Engineer: The target is a bacterial DUF2892 domain-containing protein.

Target sequence: MLPSTTSRVEQNTAESINQHIRRRTEDNIAYFAQHRHEIEQRLNELDHEWDIERTLEANAATLSLAGVALGALVDKRWLLLPAAVTGFLLQHALQGWCPPIVIFRKRDVRTSKEIDQERYALKALRGDFSQLESVSPASPHDRMHEVLDRVER

Starting minibinder sequence: GELAKLLIELAELFAENLAKMDAFQEEIAEAQGEGNAERREEIVDEMERTSFRFMGEFLKKVYPFLEAQ

Predicted structure:
């Protein structure tokens, strides 16, 4: 088990798609390095961006509800849809990836880790972590709170 | 009953697919650790094809059951 389970979506995605997502993230960071007054708005946008897990869950739930309703009201063959959807959800739960992820990744849906990479790069550009090494050691508890505050801000 | 037989068959199909996906994920990790980008992409492509083939097999087992109902 060489890869961490926390990275399976990215590790099982085609390199061209990962590179496309990575380049967009790098371009965004470069842009905001030159437009620092816009960083706050971008961080708010990132706070509301749907990661791959939320996107998968919302789509699966919606399609399953629609398929059950159509199976009950129109034609029982619509039950193939919730059967397929729940099968893929089970695969994702056990393997950290399932075939529909390919579609979402091609649509630039990022993992929470990828979103956090941009978020913390922008926080660093905003100066949130400046002079942490020079912070007074009044107490370990006080230092812990200061570090956490800068991470959470 | 017919439903119970279907559920057993689907469980077996899922177990086979999960084992194949675990093997692919291990091969991908090995190719990435070796820096072999071409082999990594080949394995990813094969994993995707195998996953879509699994979808086809899954639906082929479900569809006749729905027709008989």
């Amino acid at each position: 088990m060489l890869p961490s389970t926390t990275s399976r979506v990215e590790q099982n995605t085609a390199e061209s798609i990962n590179q496309h997502i990575r380049r967009r993230t790098e371009d965004n960071i470069a842009y905001f390095a030159q437009h620092r007054h816009e960083i706050e708005q971008r961080l708010n946008e990132l706070d509301h961006e749907w990661d791959i897990e939320r996107t998968l869950e919302a789509n699966a739930a919606t399609l399953s509800l629609a398929g059950v309703a159509l199976g009950a009201l129109v034609d029982k063959r619509w039950l193939l849809l919730p059967a397929a959807v729940t099968g893929f959800l089970l695969q994702h739960a056990l393997q950290g990836w399932c075939p529909p992820i390919v579609i979402f990744r091609k649509r630039d849906v990022r993992t929470s880790k990828e979103i956090d990479q941009e978020r913390y790069a922008l926080k660093a550009l905003r100066g949130d972590f400046s002079q942490l090494e020079s912070v007074s050691p009044a107490s370990p508890h006080d230092r812990m709170h200061e570090v956490l505050d800068r991470v959470e801000r | 009953g017919e439903l119970a037989k279907l559920l057993i068959e689907l469980a077996e199909l899922f177990a086979e697919n999960l084992a194949k996906m675990d093997a692919f994920q291990e091969e991908i990790a090995e190719a990435q650790g070796e820096g072999n980008a071409e082999r990594r992409e080949e394995i990813v492509d094969e994993m995707e094809r195998t996953s879509f083939r699994f979808m086809g097999e899954f639906l082929k087992k479900v569809y006749p059951f729905l027709e008989a109902q």

Analyst: All structures and binding effects here are computed predictions, not experimental findings.

Engineer: Say we engineer Ile28→Asp and Tyr63→Leu into the binder. Gain, loss, or no real change in binding?

Analyst: A predicted loss, so the starting design remains our template. Helix 1 trades a hydrophobic side chain for a charge, and helix 2 loses an aromatic ring. Neither design docks reliably, so contacts cannot explain the result.

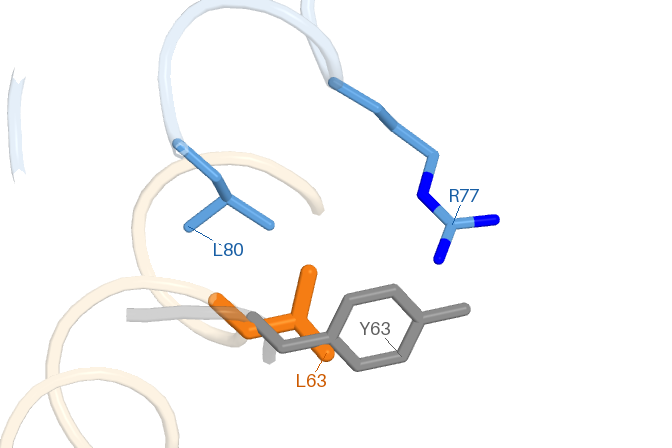
Tyr63→Leu with target Arg77 and Leu80; the old side chain is gray, the new one orange and target residues blue. In every panel, a dashed line is a polar contact in that particular model; some don't hold up in repeat predictions, and the text doesn't count them.

Engineer: How do Asp22→Ser and Gln25→Leu look for binding?

Analyst: Poor; predicted binding deteriorates, and the template stays. Helix 1 gives up an acid and an amide, but with the binder's placement uncertain, their partners are unknown.

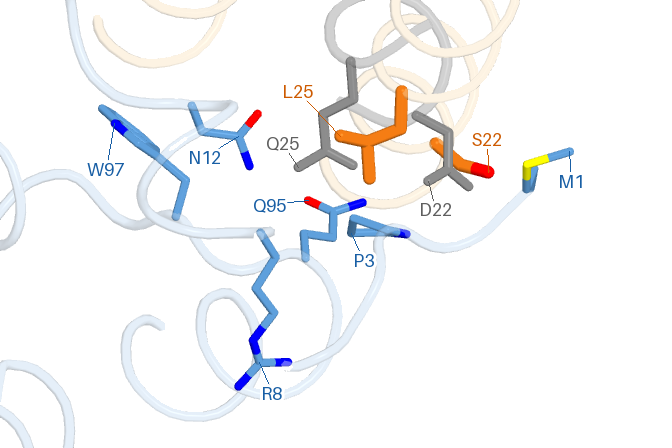
Asp22→Ser and Gln25→Leu with target Met1, Pro3, Arg8, Asn12, Gln95 and Trp97.

Engineer: Does Val62→Ile improve binding, or is it a liability?

Analyst: Neither; it's predicted to be about neutral and isn't kept. An extra carbon on this helix 2 side chain leaves the docking unresolved.

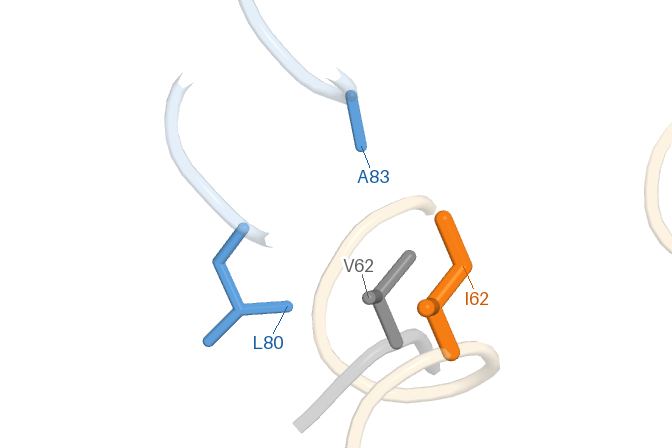
Val62→Ile with target Leu80 and Ala83.

Engineer: Do Met55→Arg and Glu67→Lys compromise recognition of the target?

Analyst: Yes, modelled recognition suffers, so both are dropped. They make helix 2 more positive, but there is no dependable bound structure to interpret.

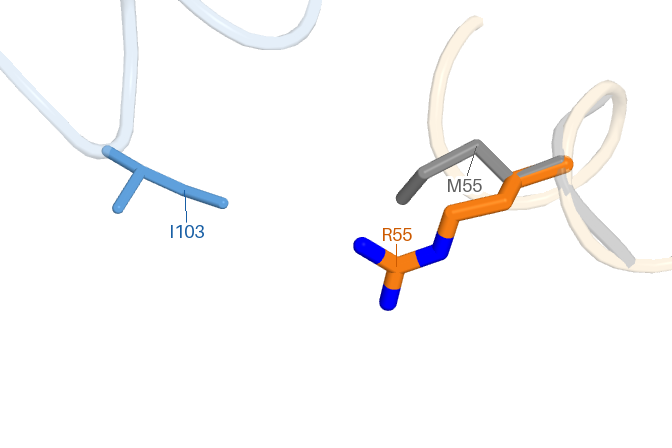
Met55→Arg with target Ile103, the old binder laid onto the new pose.

Engineer: How would binding shift if the binder took on Phe65→Tyr?

Analyst: It isn't expected to shift much, and the template is unchanged. This helix 2 ring gains a hydroxyl, and the binder still has no clear placement.

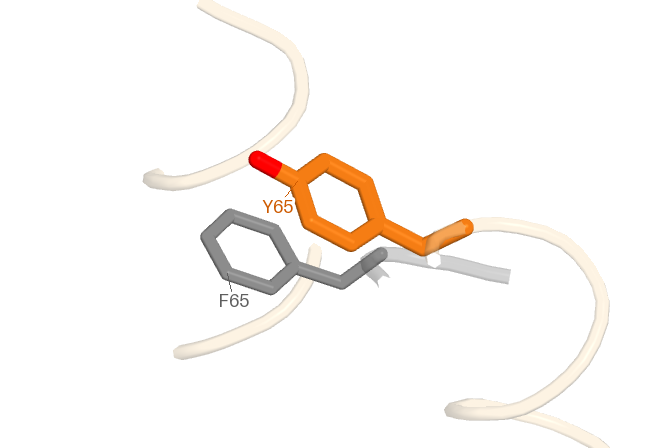
Phe65→Tyr, with no target residue close enough to draw.

Engineer: Could Ser51→Phe and Met55→Trp cost the binder some of its grip?

Analyst: Yes, the predicted grip loosens, and neither is kept. Two bulky rings a turn apart on helix 2 may be hard to accommodate, though the docking is too uncertain to show that.

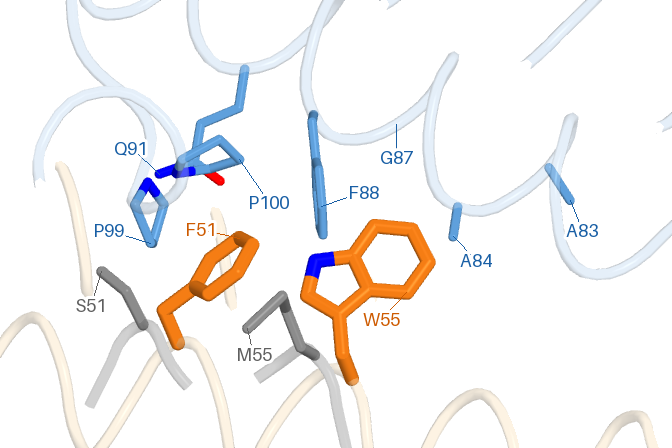
Ser51→Phe and Met55→Trp with target residues including Ala84, Gly87, Phe88, Gln91 and Pro99.

Engineer: Say we introduce Phe58→Leu. Gain, loss, or no real change?

Analyst: A predicted gain, and this variant becomes the template. The binder now takes a well-defined position, with its helix 2 Leu58 against target Phe88. Leucine stays hydrophobic while taking less room, which may let the helix settle against that ring.

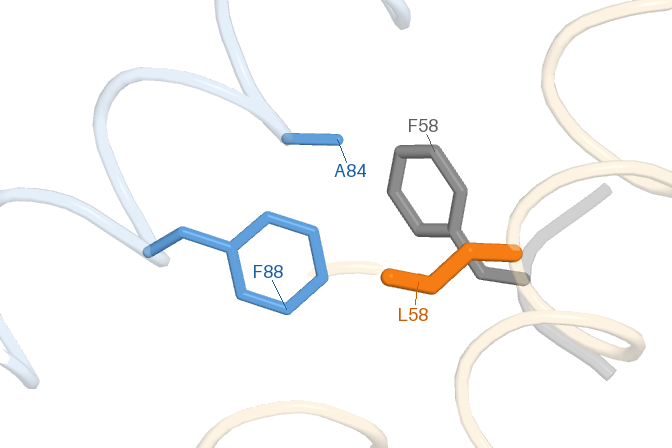
Phe58→Leu with target Ala84 and Phe88, the old binder laid onto the new pose.

Engineer: How do Met47→Tyr and Ser51→Val look?

Analyst: Very poor; computed binding deteriorates sharply, so the template stands. On its helix 2, Met47 rests against target Asn12 and Trp97, and Ser51 against target Pro99. The variant no longer docks reliably. A rigid ring and a branched side chain may crowd this patch, but their effects can't be separated.

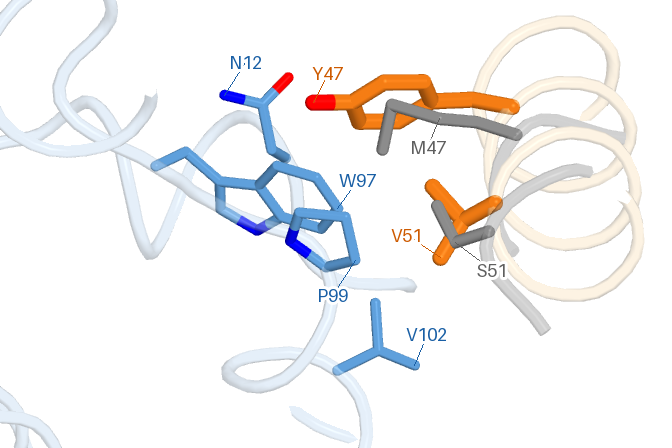
Met47→Tyr and Ser51→Val with target Asn12, Trp97, Pro99 and Val102.

Engineer: Does Leu6→Gln with Arg40→Asp improve binding, or is it a liability?

Analyst: The pair is a predicted liability and is discarded. On helix 1, binder Leu6 lies against target Arg77 and Leu80, whereas glutamine finds no lasting partner. On helix 2, binder Arg40 hydrogen-bonds to the backbone of target Gln11 and Thr13. The shorter aspartate instead touches target Ala14 and bonds to the Glu15 backbone.

The binder also shifts. Its Leu7 leaves target Leu80 and its Leu10 leaves Ala83 and Ala84, while its Phe14 reaches target Leu90 and its Leu18 reaches Leu94 and Gln95. Either mutation could be responsible for the loss.

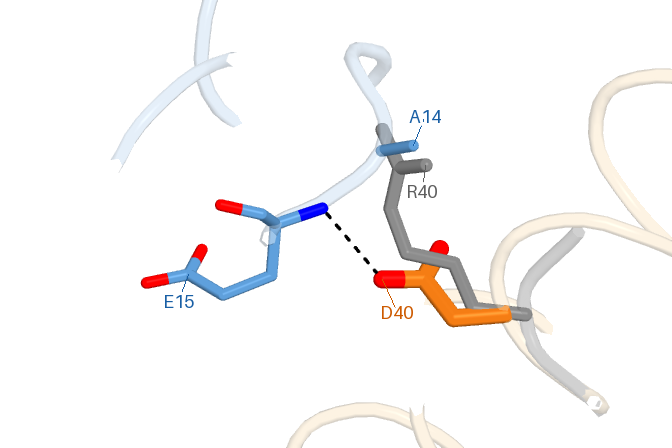
Arg40→Asp with target Ala14 and Glu15, the old binder laid onto the new pose.

Engineer: Do Phe52→Met and Pro64→Glu compromise recognition?

Analyst: No, predicted recognition improves, and both helix 2 mutations join Leu58 in the template. Binder Phe52 contacts target Val102 and Ile103, while methionine sits against target Phe88 and Pro99. Binder Pro64 touches target Arg77, while glutamate makes no consistent contact. A flexible methionine may fit better, or removing proline may steady the helix; neither is isolated.

The binder moves too: its Leu6 and Leu7 lose their contacts around target Arg77 and Leu80, its Phe14 gains target Leu90, and its Leu18 gains Leu94 and Gln95. The previous variant makes those same gains, so they don't explain the improvement alone.

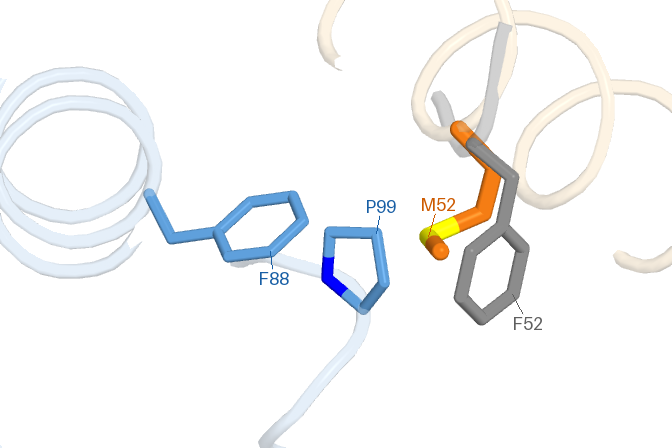
Phe52→Met with target Phe88 and Pro99, the old binder laid onto the new pose.

Engineer: How would binding shift with Gln25→Glu?

Analyst: It is expected to weaken greatly, so glutamine stays. Binder Gln25, on helix 1, nestles against target Pro3 and Arg8. Glutamate instead forms a salt bridge with target Arg8 and a hydrogen bond to Asn12, and binder Ser51 gains target Trp97. However, binder Asn17 loses its hydrogen bond to target Gln91, and binder Ala29 and Val44 leave target Pro3 and Asn12, respectively. The salt bridge perhaps fails to repay the lost packing and the cost of stripping water from a charge.

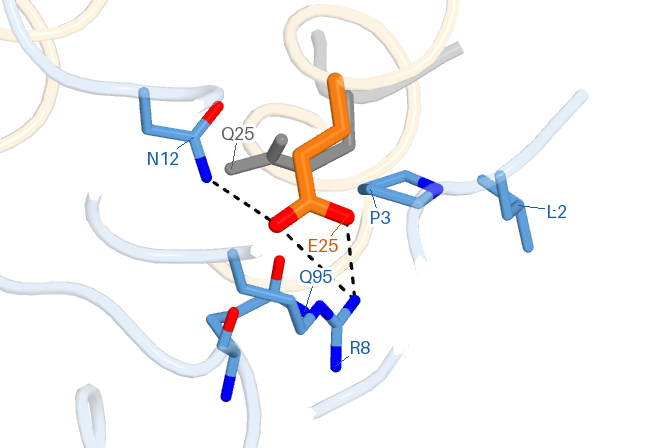
Gln25→Glu with target Leu2, Pro3, Arg8, Asn12 and Gln95.

Engineer: Could Leu18→Ile and Asp22→Glu cost some grip?

Analyst: Yes, the modelled grip loosens severely, and the template is retained. On helix 1, binder Leu18 contacts target Leu94 and Gln95, and its backbone hydrogen-bonds to the latter. Isoleucine keeps only Leu94. Binder Asp22 touches target Leu2 and hydrogen-bonds to Gln95, which the longer glutamate merely grazes.

Binder Ser51 gains target Trp97, but binder Asn17, Gln25 and Ala29 lose target Gln91, Arg8 and Pro3, respectively. Both mutations conserve chemistry, which suggests that shape and reach matter here.

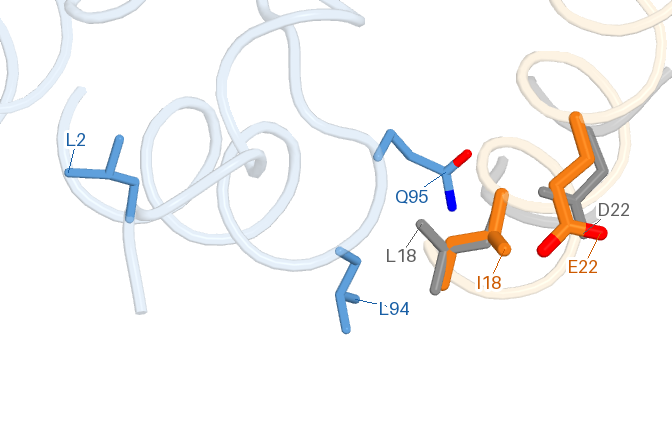
Leu18→Ile and Asp22→Glu with target Leu2, Leu94 and Gln95.

Engineer: Say we put in Leu18→Met. Gain, loss, or no real change?

Analyst: A large predicted loss, so the template holds. Methionine keeps target Leu94 but loses both the packing and the backbone hydrogen bond with Gln95. Binder Asn17, Gln25 and Ala29 lose the same partners as in the previous variant, although Gln25 gains a bond to the backbone of target Gln95. Binder Glu41 also presses against target Glu15, where the like charges may repel.

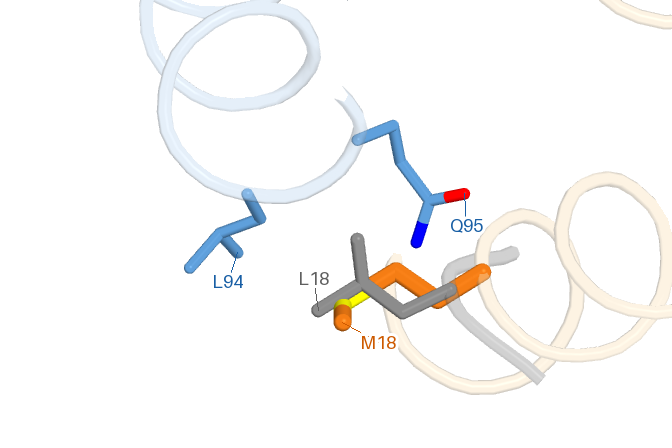
Leu18→Met with target Leu94 and Gln95.

Engineer: How does Leu18→Met look together with Glu48→Ile?

Analyst: Promising: predicted binding improves, and both enter the template. On helix 2, binder Glu48 touches target Trp97, while isoleucine covers both Trp97 and Val102. Binder Met18 now preserves leucine's contacts, including the backbone hydrogen bond, and adds target Gln91.

Since Leu18→Met alone fares badly, Glu48→Ile makes the difference in this pairing. A hydrophobic side chain plausibly suits that nonpolar patch and holds the binder where methionine fits. How Ile48 would fare beside Leu18 is unknown.

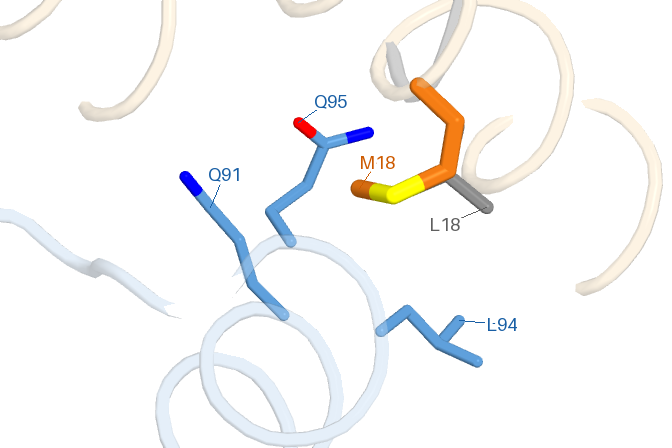
Leu18→Met with target Gln91, Leu94 and Gln95.

Engineer: Do Leu7→Met and Leu10→Ile improve binding, or are they a liability?

Analyst: Neither; they're roughly neutral in the prediction and aren't adopted. These helix 1 positions have no stable target contact in either template or variant. Binder Gln25 gains a hydrogen bond to target Asn12 while binder Asn17 loses its bond to target Gln91, so losing that bond need not be costly.

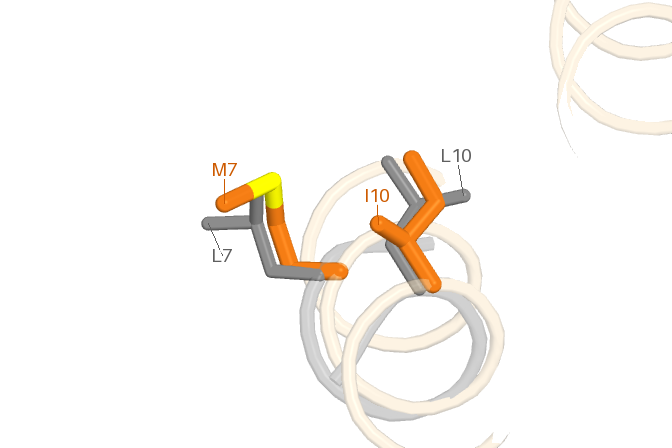
Leu7→Met and Leu10→Ile, with no target residue close enough to draw.

Engineer: Do Ile28→Tyr and Val62→Glu compromise recognition?

Analyst: Yes, predicted recognition is badly compromised, and neither is kept. Binder Ile28, on helix 1, only brushes target Gln11 and Asn12, while binder Val62, on helix 2, sits against target Leu80. The variant has no trustworthy placement. A charge facing leucine or extra bulk at the interface edge could each be to blame.

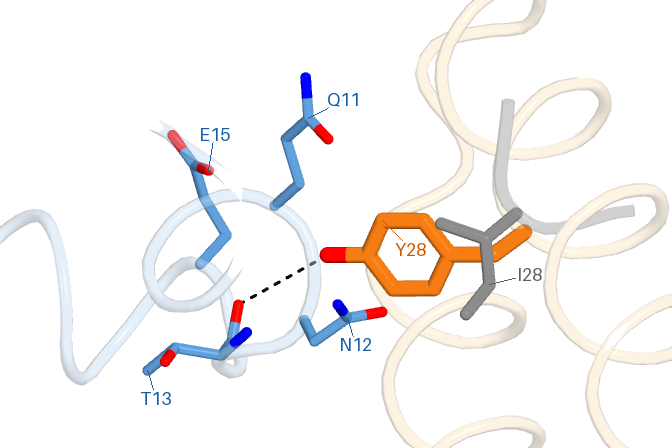
Ile28→Tyr with target Gln11, Asn12, Thr13 and Glu15.

Engineer: Which design is best overall?

Analyst: The template carrying Leu18→Met, Glu48→Ile, Phe52→Met, Phe58→Leu and Pro64→Glu. It is predicted to bind far better than the start, with a confidently modelled interface.

Final sequence: GELAKLLIELAELFAENMAKMDAFQEEIAEAQGEGNAERREEIVDEMIRTSMRFMGELLKKVYEFLEAQ

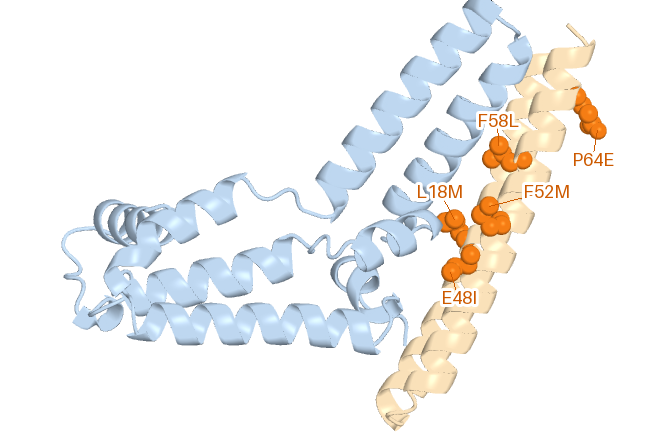
The final complex, with the target pale blue, the binder pale orange and side chains that differ from the start as orange spheres.

Engineer: What does this target want from a binder?

Analyst: The predictions favor a largely aliphatic face on helix 2. Binder Met47 and Ile48 cover target Trp97, with Ile48 also reaching Val102. Binder Met52 and Met55 meet target Phe88, and binder Leu59, Val62 and Tyr63 gather around target Leu80. Leucine is preferred to phenylalanine at binder position 58.

On helix 1, they favor hydrophobic Phe14 against target Leu90 and Met18 against target Leu94, provided Ile48 accompanies it. Binder Asp22 supplies a short acid for target Gln95, and neutral Gln25 lies against target Pro3 and Arg8. Helix 2 adds polar anchors: its small Ser51 bonds to target Gln91, and its long, positive Arg40 reaches target Glu15 and the nearby backbone.

They disfavor glutamate at binder position 25 and Met18 on its own. Paired mutations also argue, less conclusively, against aromatic rings at binder positions 47, 51 and 55, acids at 40 and 62, and reshaping the side chains that hold target Gln95.